Mutating a minibinder against bacterial ribosomal protein uL6

The target was uL6, a protein of the bacterial large ribosomal subunit.

Target sequence: MAKLGRRPIKIPEGVKVEIKDNKVIVSGKKGKLEREIFPGLKVEVKDGQIFVINEVPKKHKKLYRKTDALHGLLRTLIFNMVKGVTEGFEKILEIHGVGYKAELKGKELILTLGFSHPVKVEIPEDIKVEIVRNTILFIRGIDKEKVGNFAAKIRAIYPPEPYKGKGIRYRGEYVRQKVGKAGVGATK

Starting binder sequence: SDYHSPEFLAEQKRLLRELRANKGKSPAMARLYQQFKIEFRAGRFNRKLFDLFRERFEAFKIDNQ

Predicted starting complex, target first:
Amino acid sequence: MAKLGRRPIKIPEGVKVEIKDNKVIVSGKKGKLEREIFPGLKVEVKDGQIFVINEVPKKHKKLYRKTDALHGLLRTLIFNMVKGVTEGFEKILEIHGVGYKAELKGKELILTLGFSHPVKVEIPEDIKVEIVRNTILFIRGIDKEKVGNFAAKIRAIYPPEPYKGKGIRYRGEYVRQKVGKAGVGATK
Amino acid sequence: SDYHSPEFLAEQKRLLRELRANKGKSPAMARLYQQFKIEFRAGRFNRKLFDLFRERFEAFKIDNQ
């Protein structure tokens, strides 16, 4: 539902928003992001606020509603761009398992997860990784989608298993554990 | 992406001509033309984006008022 998607986005101090070449360009202290404007939408900046407007005539009811979904999506993307260039985004991963660890080596993340070889993952240019006690990974960047995608990629290498909870999980992630009566029925 | 094929480029040029010919019919059509022209000149079309434009063009084209 697009009710929140129709509210204007307040432009914080230190953020510049520019509409050029069918793109929204958002600049702040942490960097600069841009996003193409979907067909049938308009983006305006007025009185320190960003407005996303569905310009499909309402008489085209089906198309208007279809475009309204794009309106909501674009508003969310722009909102996240503003937050990204000011505060940034962060995902926190935890490695669970005896002897499992993460290390940084240049632009590579090296994961020791009990496999026959360590897993090496290249860190994208626009992502920063901080590791605490070799088991907690702070994944940071200004692009919410890229931060989320990279965190998901790392977790997918060894997702938490349901018995001992070994693997890589998000901080606070609920991991359903199988609870067997007397421990019977678990498969290896 | 599809935007490099001669066939897809021809589709883009055809829709650009159609949009230009129809831009005066309504404010919605005029804005659609402006968006399309920019994306075409920037070389940013893939099939999904192109189809979004064509869908809206066809709907606006049948608008007699």
């Amino acid at each position: 539902m697009a009710k929140l998607g129709r509210r204007p986005i307040k432009i914080p101090e230190g953020v510049k928003v520019e509409i050029k070449d069918n793109k929204v360009i958002v600049s702040g202290k942490k960097g600069k992001l841009e996003r193409e404007i979907f067909p049938g939408l308009k983006v305006e900046v007025k009185d320190g606020q960003i407005f996303v407007i569905n310009e499909v005539p309402k008489k085209h009811k089906k198309l208007y509603r279809k475009t309204d979904a794009l309106h909501g999506l674009l508003r969310t993307l722009i909102f996240n761009m503003v937050k990204g260039v000011t505060e940034g985004f962060e995902k926190i991963l935890e490695i669970h398992g005896v002897g499992y660890k993460a290390e940084l080596k240049g632009k590579e993340l090296i994961l020791t997860l009990g496999f026959s070889h360590p897993v090496k993952v290249e860190i994208p240019e626009d992502i920063k990784v901080e590791i605490v006690r070799n088991t907690i990974l702070f994944i940071r960047g200004i692009d919410k989608e890229k931060v989320g995608n990279f965190a998901a990629k790392i977790r997918a290498i060894y997702p938490p298993e349901p018995y001992k909870g070994k693997g890589i999980r998000y901080r606070g992630e609920y991991v359903r554990q199988k609870v067997g009566k007397a421990g019977v029925g678990a498969t290896k | 992406s599809d935007y490099h094929s001669p066939e897809f480029l021809a589709e883009q040029k055809r829709l650009l001509r159609e949009l230009r010919a129809n831009k005066g019919k309504s404010p919605a059509m005029a804005r659609l033309y402006q968006q399309f022209k920019i994306e075409f000149r920037a070389g940013r079309f893939n099939r999904k984006l192109f189809d979004l434009f064509r869908e809206r063009f066809e709907a606006f084209k049948i608008d007699n008022q």

The site on the target centred on a loop containing Pro39, with Asp21, Asn22 and Glu36 to one side and a stretch from Glu55 to Thr67 to the other. The 65-residue binder met it with its second and third helices and the loop between them. All structures and binding effects here were computed from models, not measured.

1. Logged binder mutations Ala28 to Gly, Ile38 to Thr and Glu55 to Arg. Predicted affinity: much worse than the start. No reliable pose emerged. Binder Glu55 had formed a salt bridge with target Lys66, so arginine may have turned attraction into repulsion. However, threonine also made the contact with target Asp21 and Asn22 more polar, and glycine can destabilise a helix.

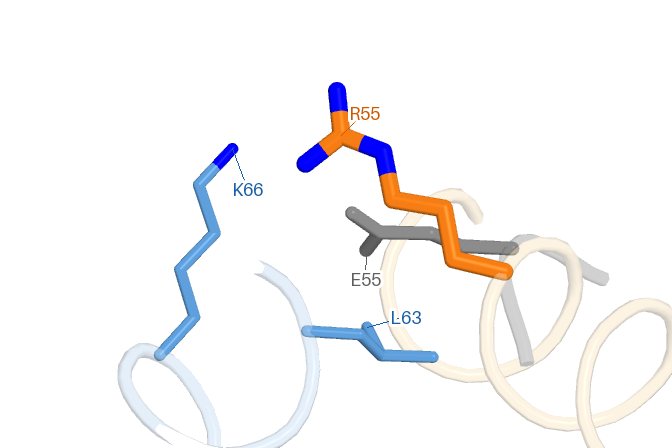
Binder Glu55 to Arg beside target Leu63 and Lys66, with the old side chain gray, the new one orange and target residues blue. Each close-up shows one of several predicted models, with close polar atoms joined by dashes; a bond that most other predictions lack is treated as absent in the text.

2. Our calculations indicated that binder Ile38 to Val was roughly neutral toward complex formation. Valine, in the second helix, rested against target Asp21 and Asn22 as isoleucine had, suggesting that the extra carbon was dispensable. The starting design was retained.

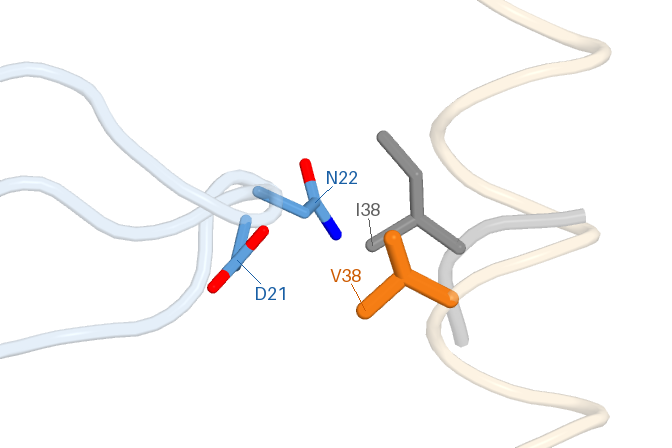
Binder Ile38 to Val beside target Asp21 and Asn22.

3. Judged against the start, the variant with Gln35 to Glu, Phe53 to Tyr and Ala59 to Lys had a predicted hold neither firmer nor looser. It bound in a different pose, however. Binder Gln35 had hydrogen-bonded to target Asn22 and the backbone of Phe38, Gly40 and Leu41, whereas glutamate only grazed target Ala156. Binder residue 53 left target Pro39, and residue 59 moved from target His60 to Tyr158 and Glu161. The tie therefore said little about the original site, and nothing was kept.

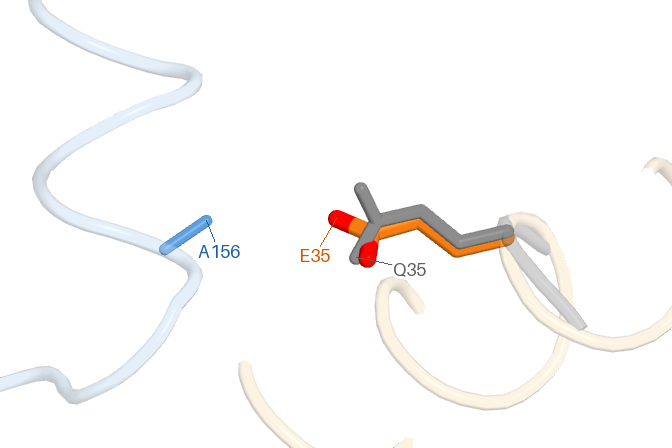
Binder Gln35 to Glu near target Ala156, with the old binder laid onto the new pose.

4. Incorporating Gln35 to Leu, Arg56 to Glu and Gln65 to Leu into the binder was predicted to reduce affinity sharply. The model could not settle on a pose. Leucine's side chain cannot make the hydrogen bonds of Gln35. Binder Arg56, in the third helix, had lain against target Pro39 and Leu63 while hydrogen-bonding to the Pro39 backbone and Thr67, and glutamate is shorter and oppositely charged. Either mutation could have mattered, whereas binder Gln65 had no stable contact to lose.

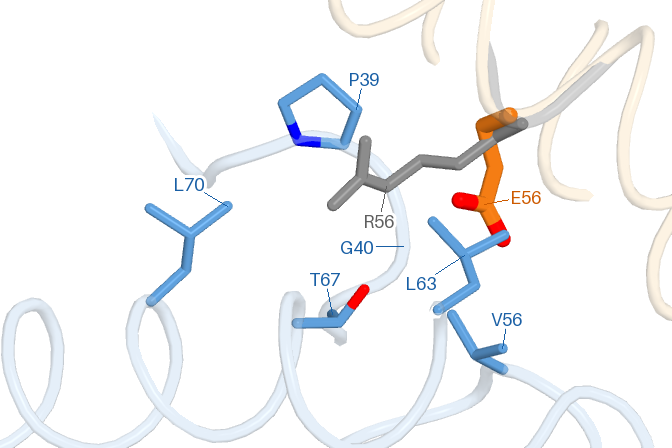
Binder Arg56 to Glu, laid onto the earlier pose, near target Pro39, Leu63 and Thr67.

5. The binder combination Gln35 to Leu, Phe53 to Arg and Phe60 to Trp was strongly unfavorable for predicted binding, and its placement was uncertain. Besides removing the amide at 35 again, it put a charge where a ring had covered target Pro39 and enlarged the ring that had met target Val56 and Pro57. Their separate effects could not be resolved.

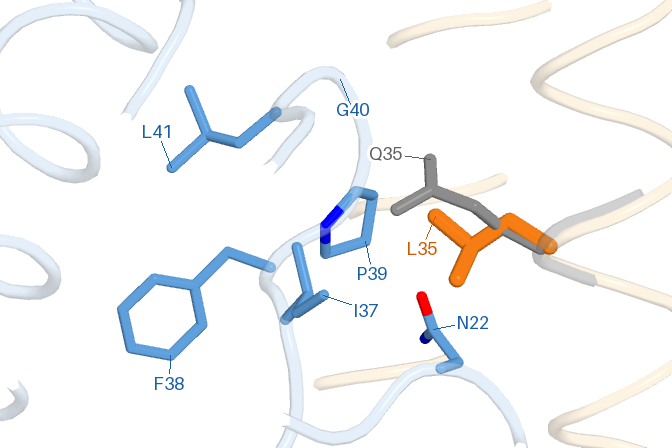
Binder Gln35 to Leu, laid onto the earlier pose, near target Asn22 and the Ile37 to Leu41 segment.

6. Logged Leu49 to Phe, Arg56 to Asn and Ala59 to Gly, all in the binder's third helix. Predicted affinity: much worse. No dependable complex was modelled. Binder Leu49 and Arg56 had both touched target Pro39, and Ala59 had touched target His60. Plausibly, phenylalanine crowded the proline, asparagine offered too little nonpolar surface, or glycine loosened the helix.

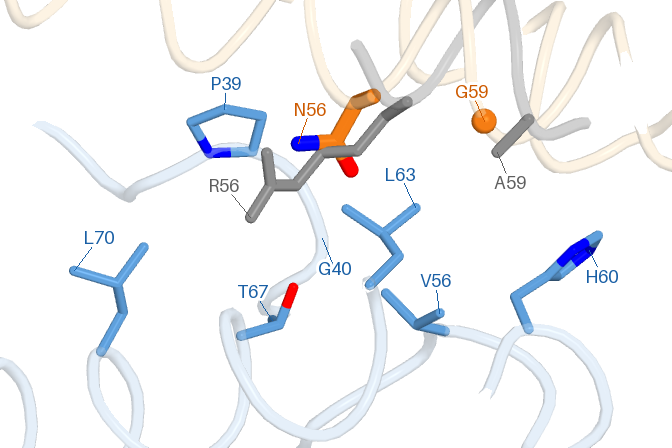
Binder Arg56 to Asn and Ala59 to Gly near target Pro39, His60, Leu63 and Thr67.

7. Our calculations indicated that binder Phe60 to Tyr favored complex formation. Tyrosine lay against target Val56 and Pro57, just as phenylalanine had, so the contacts did not explain the gain. The added hydroxyl may suit a partly exposed position at the edge of the interface. This variant became the best design so far.

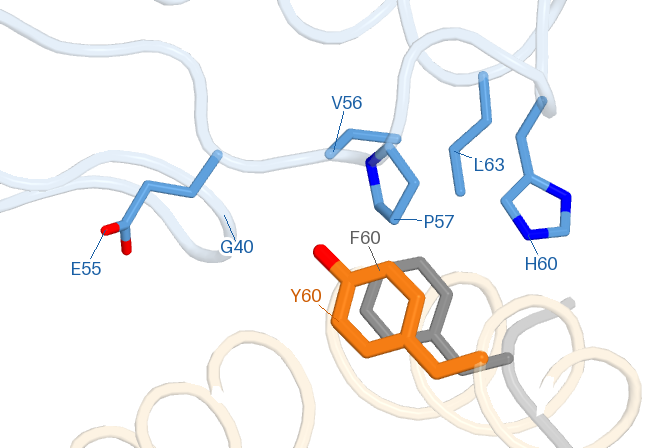
Binder Phe60 to Tyr near target Val56, Pro57 and His60.

8. Judged against the best design so far, the Lys61 to Val variant's predicted hold was essentially unchanged. Although next to binder Tyr60 in the third helix, neither side chain engaged the target consistently. The mutation was not kept.

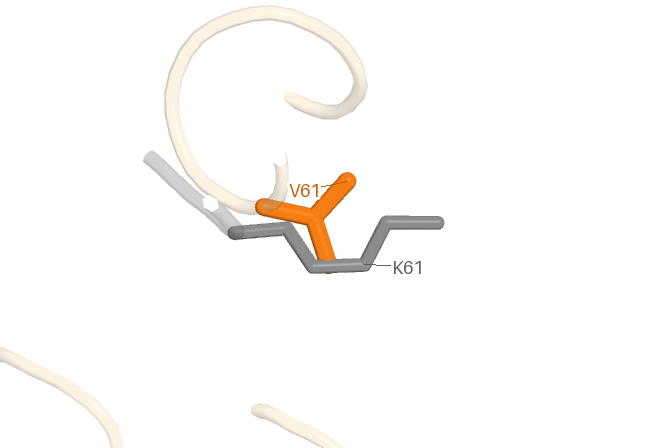
Binder Lys61 to Val, with no target residue close enough to draw.

9. Incorporating Lys23 to Ala, Ile38 to Val and Arg56 to Ile into the binder was predicted to boost affinity greatly. Ile56 gave up arginine's hydrogen bonds but kept the contacts with target Pro39 and Leu63 and added target Val56. A compact hydrocarbon side chain plausibly suited this nonpolar patch better than a charged one. Binder residue 23, in the first helix, had no lasting contact either way, and Val38 had been neutral alone, so Ile56 was the likeliest contributor, though it was not tested singly. The gain came despite binder Ala28 leaving target Pro57 and binder Arg44 losing a hydrogen bond to the target Asp21 backbone. All three mutations joined Tyr60 in the best design so far.

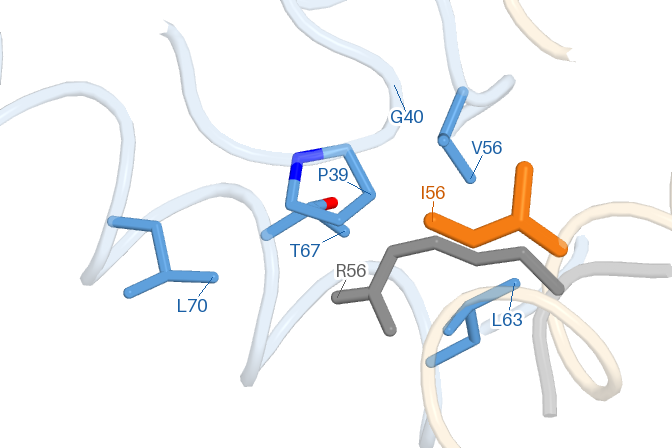
Binder Arg56 to Ile among target Pro39, Val56, Leu63 and Thr67.

10. Binder Tyr3 to Asp was about neutral for predicted binding. This residue sat in the N-terminal loop and made no persistent target contact with either a ring or a negative charge. Tyr3 was retained.

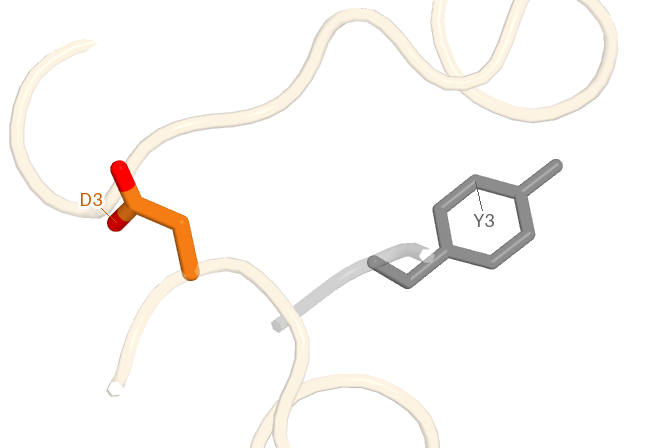
Binder Tyr3 to Asp, with the old binder laid onto the new pose and no target residue close enough to draw.

11. Logged binder mutations Val38 to Tyr, Glu55 to Leu and Ile56 to Trp. Predicted affinity: far below the best design so far. The pose became unreliable. Leucine could not replace the salt bridge to target Lys66, and large rings may have overfilled the spaces beside target Asn22 and among target Pro39, Val56 and Leu63.

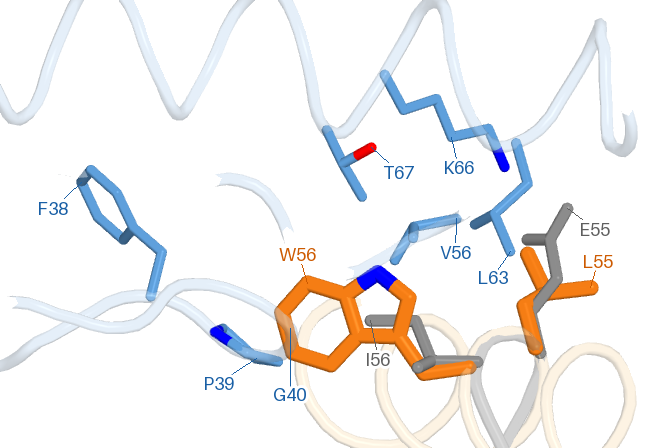
Binder Ile56 to Trp and Glu55 to Leu, laid onto the earlier pose, near target Pro39, Val56, Leu63 and Lys66.

12. Our calculations indicated that binder Arg14 to Glu had little effect on complex formation. Neither residue at this first-helix position held a contact with the target, which probably explains why a charge reversal was tolerated. It was not carried forward.

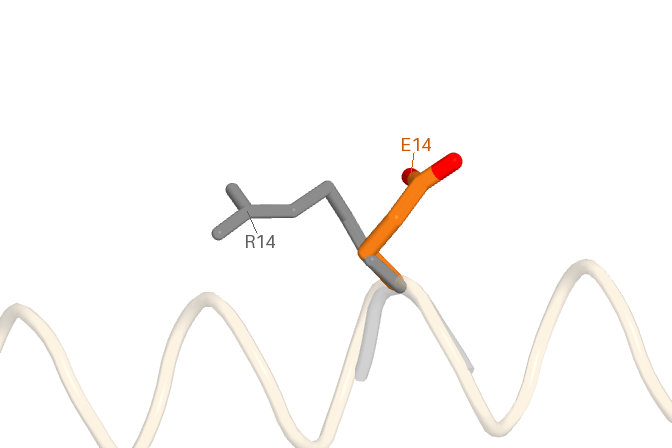
Binder Arg14 to Glu, with no target residue close enough to draw.

13. Judged against the best design so far, the variant with Gln35 to Asn, Arg44 to His and Glu55 to Pro had a looser predicted hold. The shorter binder Asn35 still hydrogen-bonded to target Asn22, but bonded to the backbone of target Ile37 instead of Phe38, Gly40 and Leu41. Binder His44 traded a salt bridge with target Glu36 for a hydrogen bond. Binder Pro55 still touched target Leu63 but lost the Lys66 salt bridge, and may have strained its helix. Binder Val38 and Leu49 also lost their contacts. New ones, from binder Leu32 to target Pro39 and binder Ile56 to target Gly40, apparently did not compensate, and the variant was dropped.

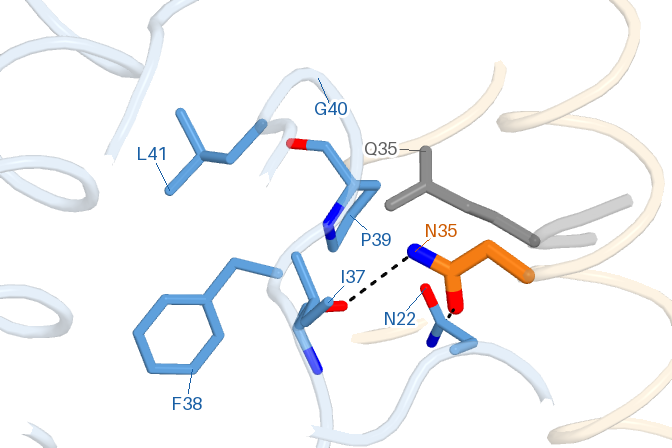
Binder Gln35 to Asn near target Asn22 and the Ile37 to Leu41 segment.

14. Incorporating Phe53 to Thr, Ile56 to Phe and Tyr60 to Phe into the binder was predicted to reduce affinity severely. No convincing pose remained. The variant undid the earlier gain at 60, shrank the side chain at 53 that had covered target Pro39, and put a rigid ring at 56 where isoleucine had fitted. Each could have contributed.

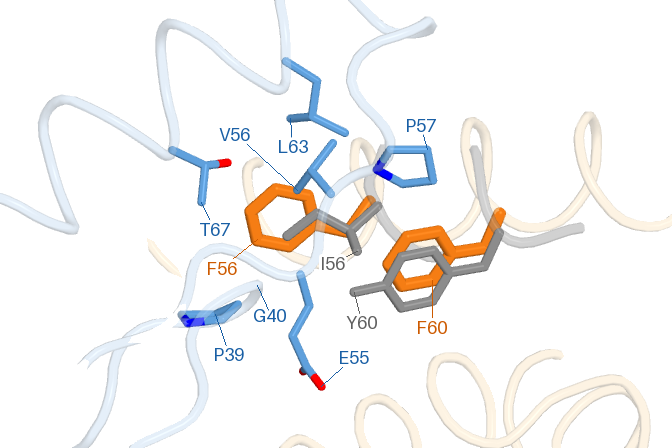
Binder Ile56 to Phe and Tyr60 to Phe near target Pro39, Val56, Pro57 and Leu63.

15. The binder combination Glu39 to Asp, Phe53 to Leu and Ile56 to Asn was highly unfavorable for predicted binding, with no trustworthy pose. Aspartate may have been too short to keep binder Glu39's hydrogen bond to target Asn22. The other two mutations probably thinned the nonpolar cover over target Pro39.

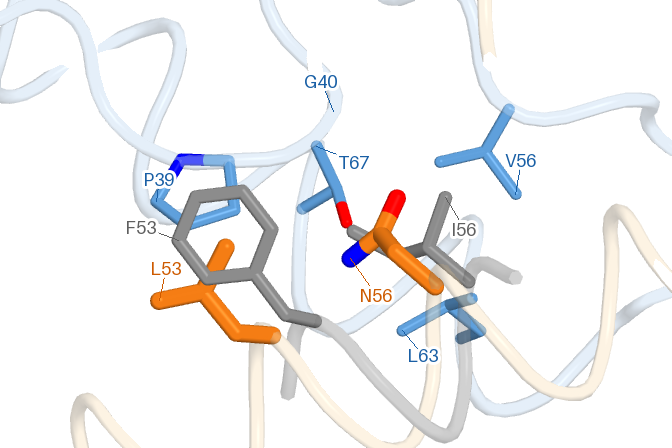
Binder Ile56 to Asn and Phe53 to Leu near target Pro39, Val56 and Leu63.

The best design overall was variant 9, carrying Lys23 to Ala, Ile38 to Val, Arg56 to Ile and Phe60 to Tyr. Its interface was modelled with confidence, and its predicted binding was far better than that of the start.

Final binder sequence: SDYHSPEFLAEQKRLLRELRANAGKSPAMARLYQQFKVEFRAGRFNRKLFDLFREIFEAYKIDNQ

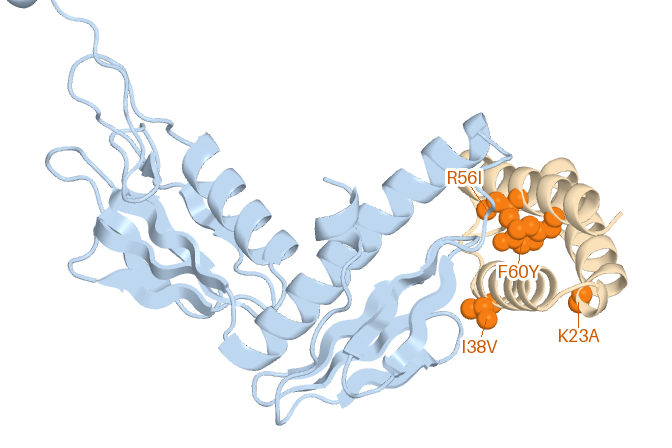
The final complex, with the target pale blue, the binder pale orange and side chains that differ from the start as orange spheres.

The predictions favored nonpolar cover over target Pro39 from binder Leu49, Leu52, Phe53 and Ile56, with the isoleucine also reaching target Val56 and Leu63. Tyrosine was preferred to phenylalanine at binder position 60, and valine or isoleucine served at 38. Around this core, the best design kept binder Gln35 hydrogen-bonded to target Asn22 and the loop backbone, and binder Glu39 bonded to the same asparagine. Salt bridges joined binder Arg31, Arg44, Glu55 and Asp63 to target Glu55, Glu36, Lys66 and Lys59, respectively. Changes at binder positions 3, 14 and 61 made little predicted difference.

The predictions disfavored variants that put aromatic or short polar side chains at binder position 56 or removed the acid at 55. Replacing Gln35 or Phe53 accompanied either weaker predicted binding or a different pose. These cautions all came from combined mutations, so they apply less certainly to any one residue.